# Side-chain substitutions in a minibinder against Atg8a

The target is autophagy-related 8a (Atg8a), isoform A, a ubiquitin-like autophagy protein of animals. The binder is a 65-residue miniprotein.

Target sequence: MKFQYKEEHAFEKRRAEGDKIRRKYPDRVPVIVEKAPKARIGDLDKKKYLVPSDLTVGQFYFLIRKRIHLRPEDALFFFVNNVIPPTSATMGSLYQEHHEEDYFLYIAYSDENVYGMAKIN

Starting binder sequence: QEESEYERRNYNFSNPDERVKRLIREYREVEEEARRSRDSSRERRRMRRIYEEIMEEIDYVEEEQ

Predicted structure:
């Protein structure tokens, strides 16, 4: 998946920061949240978060919904490595399974249930 | 005993994971009250304040320059 954060920050800098943050805040996980390509949904004014490890994906989903000002009828889906994570998982378990080598967890959001409009594929 | 109280208060204050989870729980409780109310303006204002506290807790702490 493609993230603007990775384009704006060199890998070595991201890894150094992620390593420092994980050591300083061991009960939290650093998360980057960005809009998926081709998504027709509101922008997120802040994309960098430090969330408690035992916060559930469903709880985080709820918080992001509110931040992008979605109406109740608007659809929202999270993607981690091109799959929708289960809402009952914790952010800590999601981080353990899917963090990148820079020690960040990357989450994309979209109004469609397939990442990047890959509904053809 | 005063030290015990201080230690409990200090421990709870310094445990942001519990605070965030408690605040989310409070938000949902107030949301439920709002659904049952004919005039939910007070509940919605409280929900907004709780949400702002939650987002303050999970906002990323920027490293210095």
């Amino acid at each position: 998946m493609k993230f603007q954060y990775k384009e704006e920050h060199a890998f070595e800098k991201r890894r150094a920061e992620g390593d420092k943050i994980r050591r300083k805040y061991p009960d939290r996980v650093p998360v980057i949240v960005e809009k998926a390509p081709k998504a027709r949904i509101g922008d997120l004014d802040k994309k960098k978060y430090l969330v408690p490890s035992d916060l559930t994906v469903g709880q985080f989903y709820f918080l992001i919904r509110k931040r992008i000002h979605l109406r109740p009828e608007d659809a929202l889906f999270f993607f981690v490595n091109n799959v929708i994570p289960p809402t009952s998982a914790t952010m800590g378990s999601l981080y353990q399974e899917h963090h990148e080598e820079d020690y960040f967890l990357y989450i994309a959001y979209s109004d469609e249930n397939v990442y990047g409009m890959a509904k053809i594929n | 005993q005063e030290e015990s109280e201080y230690e409990r208060r200090n421990y709870n204050f310094s445990n942001p994971d519990e605070r965030v989870k408690r605040l989310i729980r409070e938000y949902r409780e107030v949301e439920e009250e709002a659904r049952r109310s004919r005039d939910s303006s007070r509940e919605r204002r409280r929900m907004r304040r709780i949400y702002e506290e939650i987002m303050e807790e999970i906002d990323y702490v920027e490293e210095e320059q």

The site centres on a target strand running from K48 to P52. Helices carrying E17 and I21 on one side, and Q59 to R67 on the other, flank it, with R28, D54 and L55 nearby. The binder meets this surface with its second and third helices and its tail.

All structures and binding effects here are computed, not measured. Each design makes substitutions in the best binder so far, the incumbent, and is compared with it.

## K21R

The K21R substitution is predicted to leave affinity about unchanged. Arginine keeps the lysine's salt bridge to target D54, though not its packing against that residue, and binder E63 pairs with target K24. The two cations appear interchangeable here, and the starting design remains the incumbent.

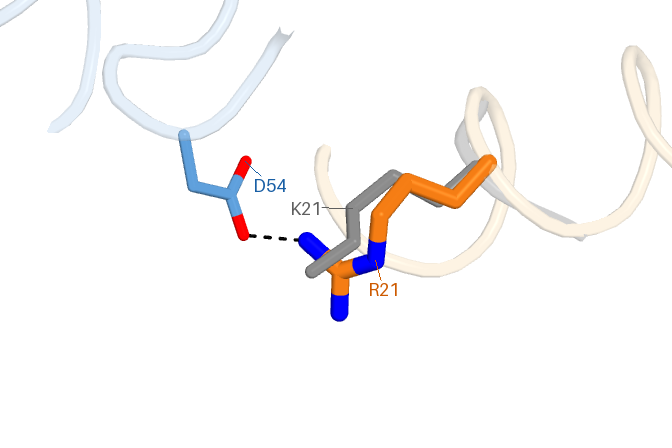
K21R beside target D54, with the old side chain gray, the new one orange and target residues blue. These views use one predicted model apiece and draw its polar contacts as dashes; the discussion ignores those that don't recur across predictions.

## D17N+M55E

Against the incumbent, D17N+M55E is predicted to make a better binder. Binder D17 sits close to the like charges of target D27 and D54; neutral asparagine removes that repulsion and still touches target P52. At binder position 55, glutamate gives up methionine's contact with target L63 but forms a salt bridge to target R67. Either change could account for the gain, and both are carried forward.

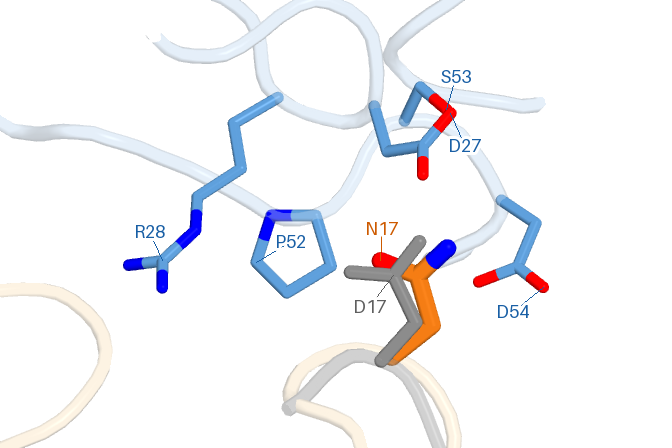
D17N among target D27, R28, P52, S53 and D54.

## I58K

The I58K variant is expected to bind far more weakly, and no reliable complex emerges. Binder I58 rests against target Y49 while its backbone hydrogen-bonds to target L50. Lysine probably fails because it brings a charge into a nonpolar site. The incumbent stands.

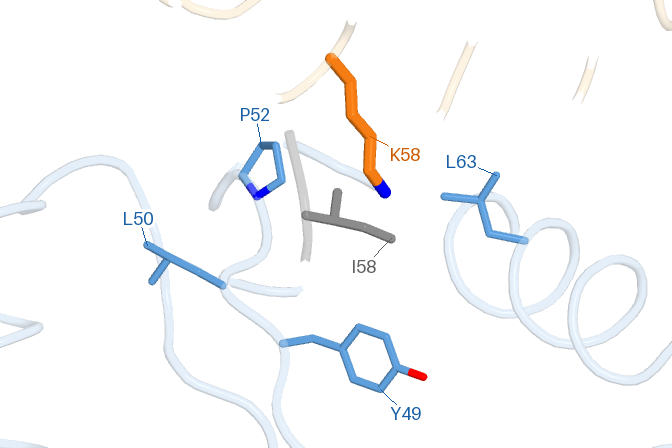
I58K, laid onto the earlier design's pose, with target Y49, L50, P52 and L63.

## N17L+Y51W

The N17L+Y51W pair lowers predicted affinity and is dropped. Leucine retains the asparagine's contacts with target P52 and D54 and adds target L55. Tryptophan covers target L63, K66 and R67 as tyrosine does, but loses the hydrogen bond to the L63 backbone. This design alone cannot apportion the loss.

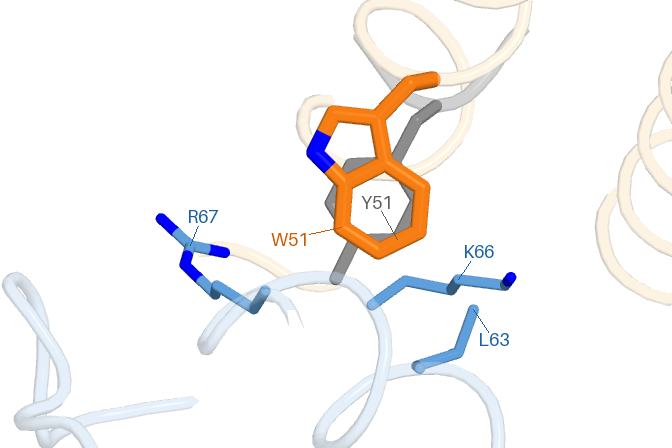
Y51W against target L63, K66 and R67.

## Y51I+Y60F

With Y51I+Y60F, the model gives a poorer binder, so the incumbent holds. Isoleucine at 51 reaches only target K66. Phenylalanine at 60 stays in the pocket lined by target E17, I21, K48, Y49 and L50, but has no hydroxyl to offer E17, and the backbone hydrogen bonds to target K46 and K48 also disappear. Either substitution could be responsible.

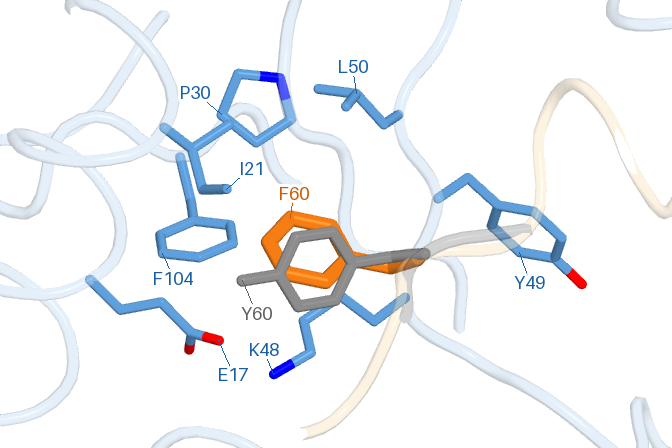
Y60F amid target E17, I21, P30, K48, Y49, L50 and F104.

## R28K+E55Q

The R28K+E55Q variant is computed to bind more weakly and is set aside. Lysine at binder position 28 leans on target F62 just as arginine does. Glutamine at 55 reduces the salt bridge with target R67 to a neutral hydrogen bond, and binder Y51 no longer lies against target L63. These losses may matter, but the substitutions are not separated.

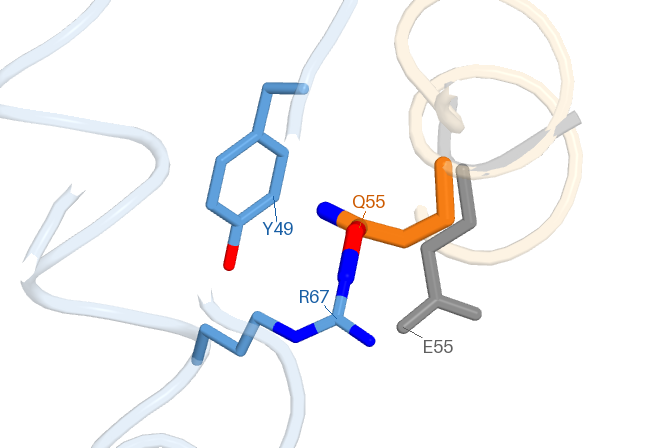
E55Q near target Y49 and R67.

## Y51W

On its own, Y51W compromises predicted affinity and is not kept. The indole again lies across target L63, K66 and R67 without tyrosine's hydrogen bond, and a new salt bridge from binder D59 to target K46 does not compensate. The larger ring seems to bring no useful packing, which could also explain the N17L+Y51W result.

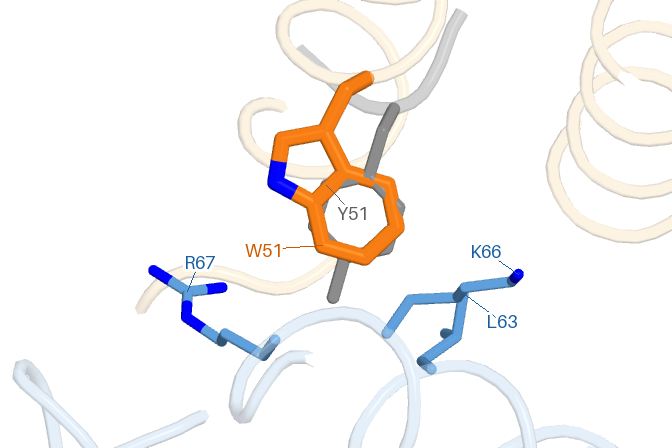
Y51W as a single substitution, with target L63, K66 and R67.

## Y27D+E57Q

Relative to the incumbent, Y27D+E57Q is predicted to give a far poorer binder, with no dependable placement on the target. Binder Y27 lies against target F62 and K66, a surface that a short carboxylate would cover badly. Binder E57 makes a backbone hydrogen bond with target R28, and glutamine removes the negative charge beside that arginine. Both changes are plausible causes, and neither is retained.

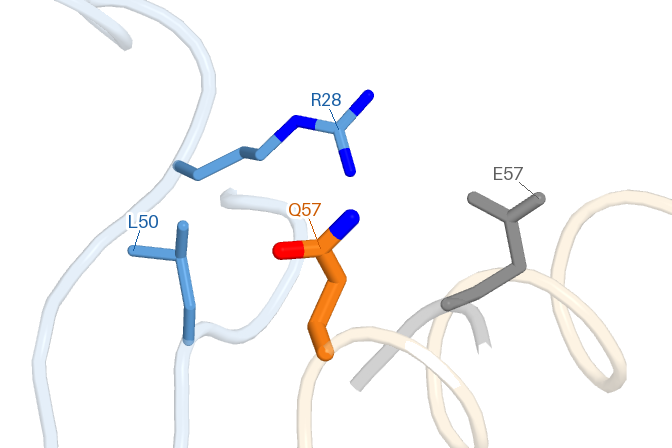
E57Q near target R28 and L50.

## D59A

The D59A variant is expected to bind less tightly, leaving the incumbent in place. Binder D59 touches target K46 and forms a salt bridge with target R67, whereas alanine merely grazes target L50. Binder Y60 also loses its backbone pairing with target K48, so the aspartate may help hold the tail in position.

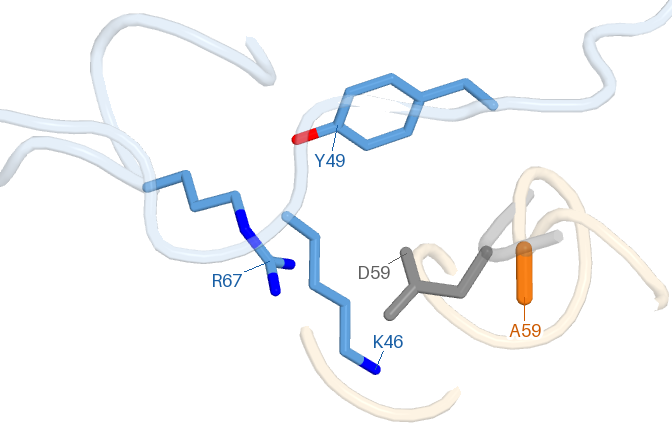
D59A with target K46, Y49 and R67.

## K21F

The K21F substitution boosts predicted affinity and becomes part of the incumbent. It exchanges the salt bridge to target D54 for a ring resting on target P52, D54, L55 and Q59. Binder N17 also gains hydrogen bonds to target D27 and R28. Covering this partly nonpolar patch appears to be worth more than an exposed ion pair.

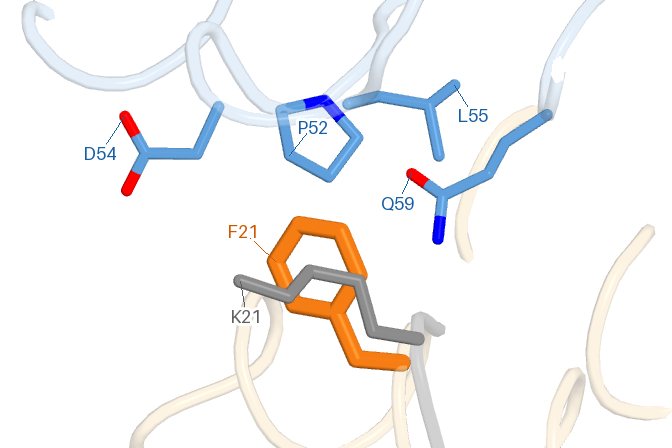
K21F over target P52, D54, L55 and Q59.

## Y51M+Y60K

In the model, Y51M+Y60K makes a far poorer binder that finds no trustworthy binding mode, and it is discarded. Methionine removes tyrosine's ring and hydroxyl from beside target L63. Lysine replaces the ring between target I21, K48 and Y49 with a flexible cation. The latter looks more disruptive, although neither is tested alone.

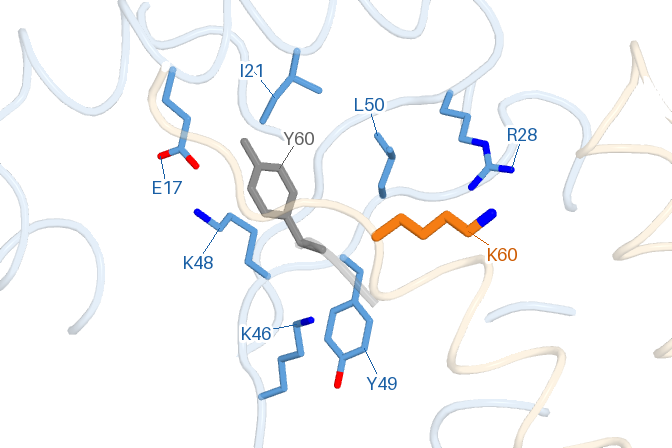
Y60K with target E17, I21, R28, K46, K48, Y49 and L50.

## R28F+I58Q

The R28F+I58Q variant is predicted to bind far more weakly, and its position on the target is unresolved. Phenylalanine replaces the binder arginine that touches target F62, while glutamine puts an amide where I58 meets target Y49 and V51. As with I58K, polarity at 58 is a likely problem, though R28F may contribute. The incumbent is unchanged.

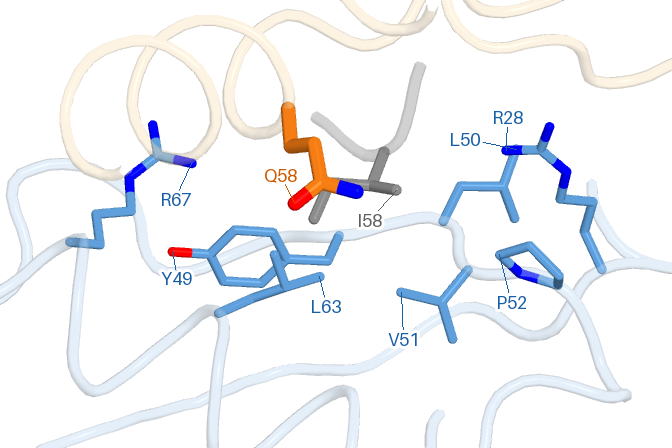
I58Q, laid onto the earlier design's pose, with target R28, Y49, L50, V51, P52, L63 and R67.

## Y51I

Alone, Y51I raises predicted affinity and is carried forward. Isoleucine abandons tyrosine's contacts with target L63 and R67 to sit against target F62 and K66, and binder Y27 regains a hydrogen bond to K66. Tyrosine's hydrogen bond is therefore dispensable, and a compact side chain may simply fit better. This points to Y60F as the liability in Y51I+Y60F, although that design lacked F21.

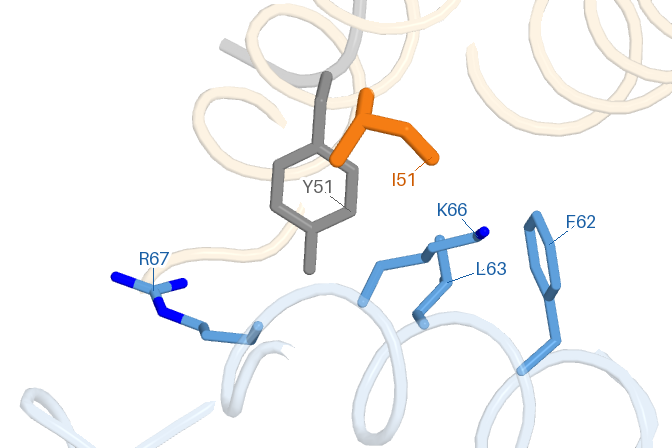
Y51I with target F62, L63, K66 and R67.

## E55M+V61P

Compared with the incumbent, E55M+V61P is modelled as a better binder, and both substitutions are kept. Methionine, the original residue at 55, adds target Y49 to the contact with R67. Valine at 61 has no consistent partner, whereas proline meets target I21, Y25 and L50 and may stiffen the tail. Binder P16 and E57 also gain interactions with target R28. The added nonpolar contact plausibly helps, but the credit cannot be divided.

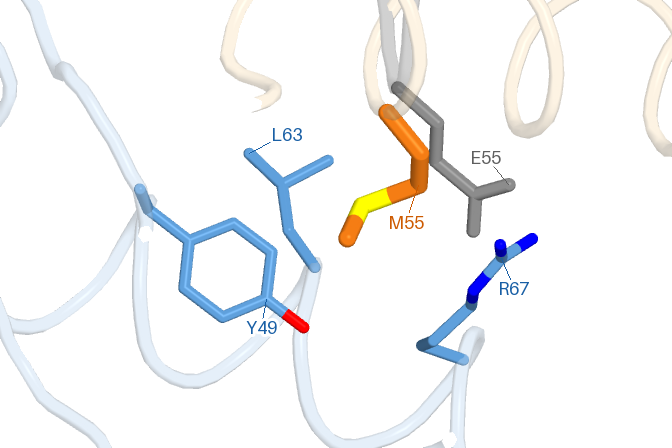
E55M beside target Y49, L63 and R67.

## F21R

The F21R variant is computed to bind far more weakly and is rejected. Arginine restores the salt bridge to target D54 but uncovers target P52 and L55, and binder P16 and N17 lose their hydrogen bonds to target R28. Together with K21R and K21F, this suggests that either cation serves less well than the ring.

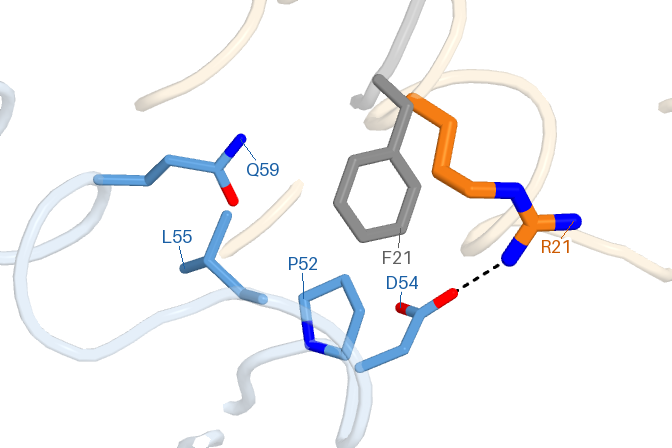
F21R with target P52, D54, L55 and Q59.

## I51E+I58L

The I51E+I58L pair reduces predicted affinity, and the incumbent stays. Glutamate trades packing against target F62 and K66 for a salt bridge with target R67. Leucine keeps the backbone bond to target L50 and the contact with V51, but no longer reaches target Y49 or F60. Both give up nonpolar contact, so either may be costly.

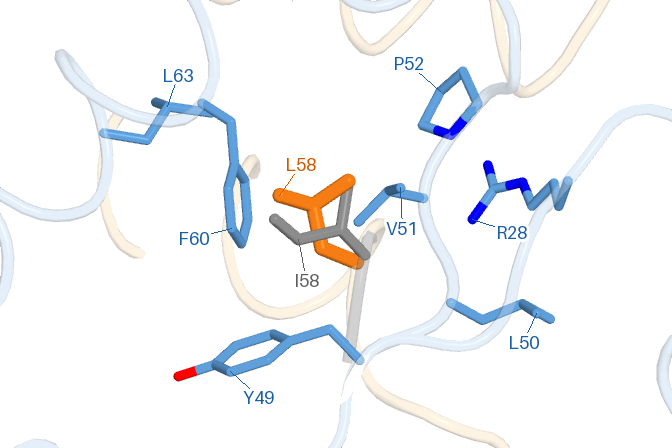
I58L with target R28, Y49, L50, V51, P52, F60 and L63.

## I51F+E57Y

The prediction for I51F+E57Y is a far poorer binder, and neither substitution is adopted. Phenylalanine leaves target F62 for the L63, K66 and R67 surface used by the other aromatics at 51. Tyrosine at 57 keeps the backbone hydrogen bond to target R28 but forfeits the salt bridge, and binder F21 slips off target P52. Ring bulk and lost charge could both contribute.

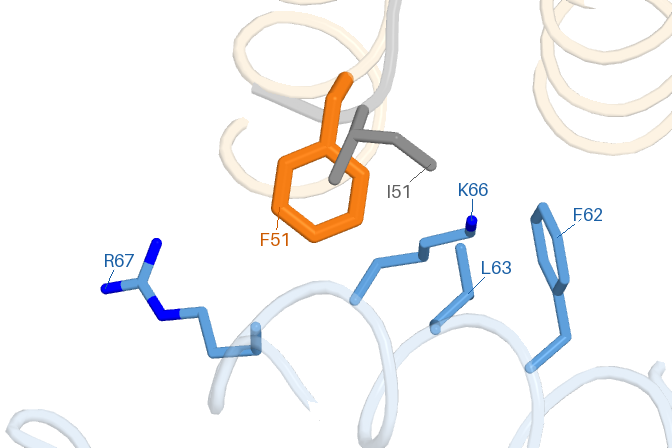
I51F with target F62, L63, K66 and R67.

## I54F+I58M

The I54F+I58M variant is expected to bind far more weakly and is not retained. Both side chains touch more of the target: phenylalanine adds target L55 and F62 to its L63 contact, and methionine adds L63. These contacts do not explain the loss. Binder P16 and N17 do lose hydrogen bonds around target D27 and R28, perhaps because the altered packing displaces the second helix.

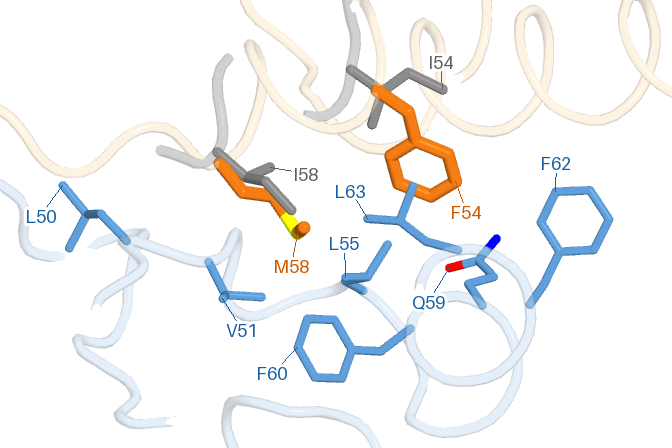
I58M and I54F with target L50, V51, L55, Q59, F60, F62 and L63.

## The resulting binder

The best design overall carries D17N, K21F, Y51I and V61P, with position 55 returned to methionine. It is predicted to bind far better than the starting design, and its interface is modelled with confidence.

Final binder sequence: QEESEYERRNYNFSNPNERVFRLIREYREVEEEARRSRDSSRERRRMRRIIEEIMEEIDYPEEEQ

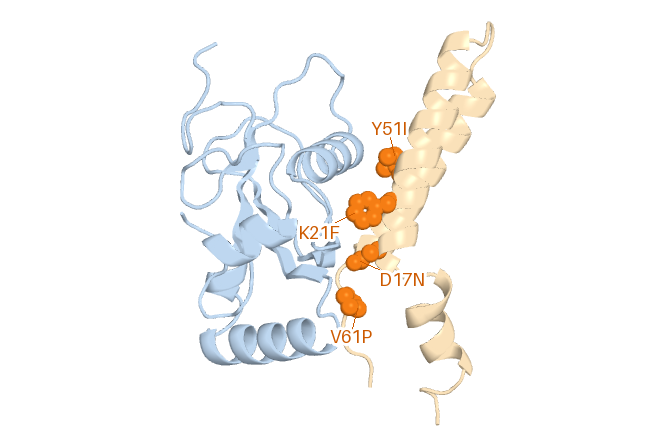
The final complex, with the target pale blue, the binder pale orange and side chains that differ from the start as orange spheres.

## What the target wants from a binder

The predictions favor a binder that pairs its backbone with target L50 and K48 and fills the surfaces on either side of that strand. Binder position 58 suits isoleucine, against target Y49, V51 and F60. Position 60 suits tyrosine, whose ring lies by target I21 and Y49 while its hydroxyl reaches E17. Every design altering either position fares worse, although only I58K does so in isolation.

Around this core, single substitutions favor phenylalanine at binder position 21, over target P52 and L55, isoleucine at 51, against target F62 and K66, and aspartate at 59, near target K46. Paired substitutions give less direct support to neutral asparagine at 17, tyrosine at 27, isoleucine at 54, methionine at 55, proline at 61 and glutamate at 57, opposite target R28.

The predictions argue against polar side chains at binder position 58, cations at 21, large rings at 51 and, less certainly, an acid at 17 facing target D27 and D54. At this site, an added salt bridge or a wider contact is not enough if it displaces well-fitted packing or the hydrogen bonds around it.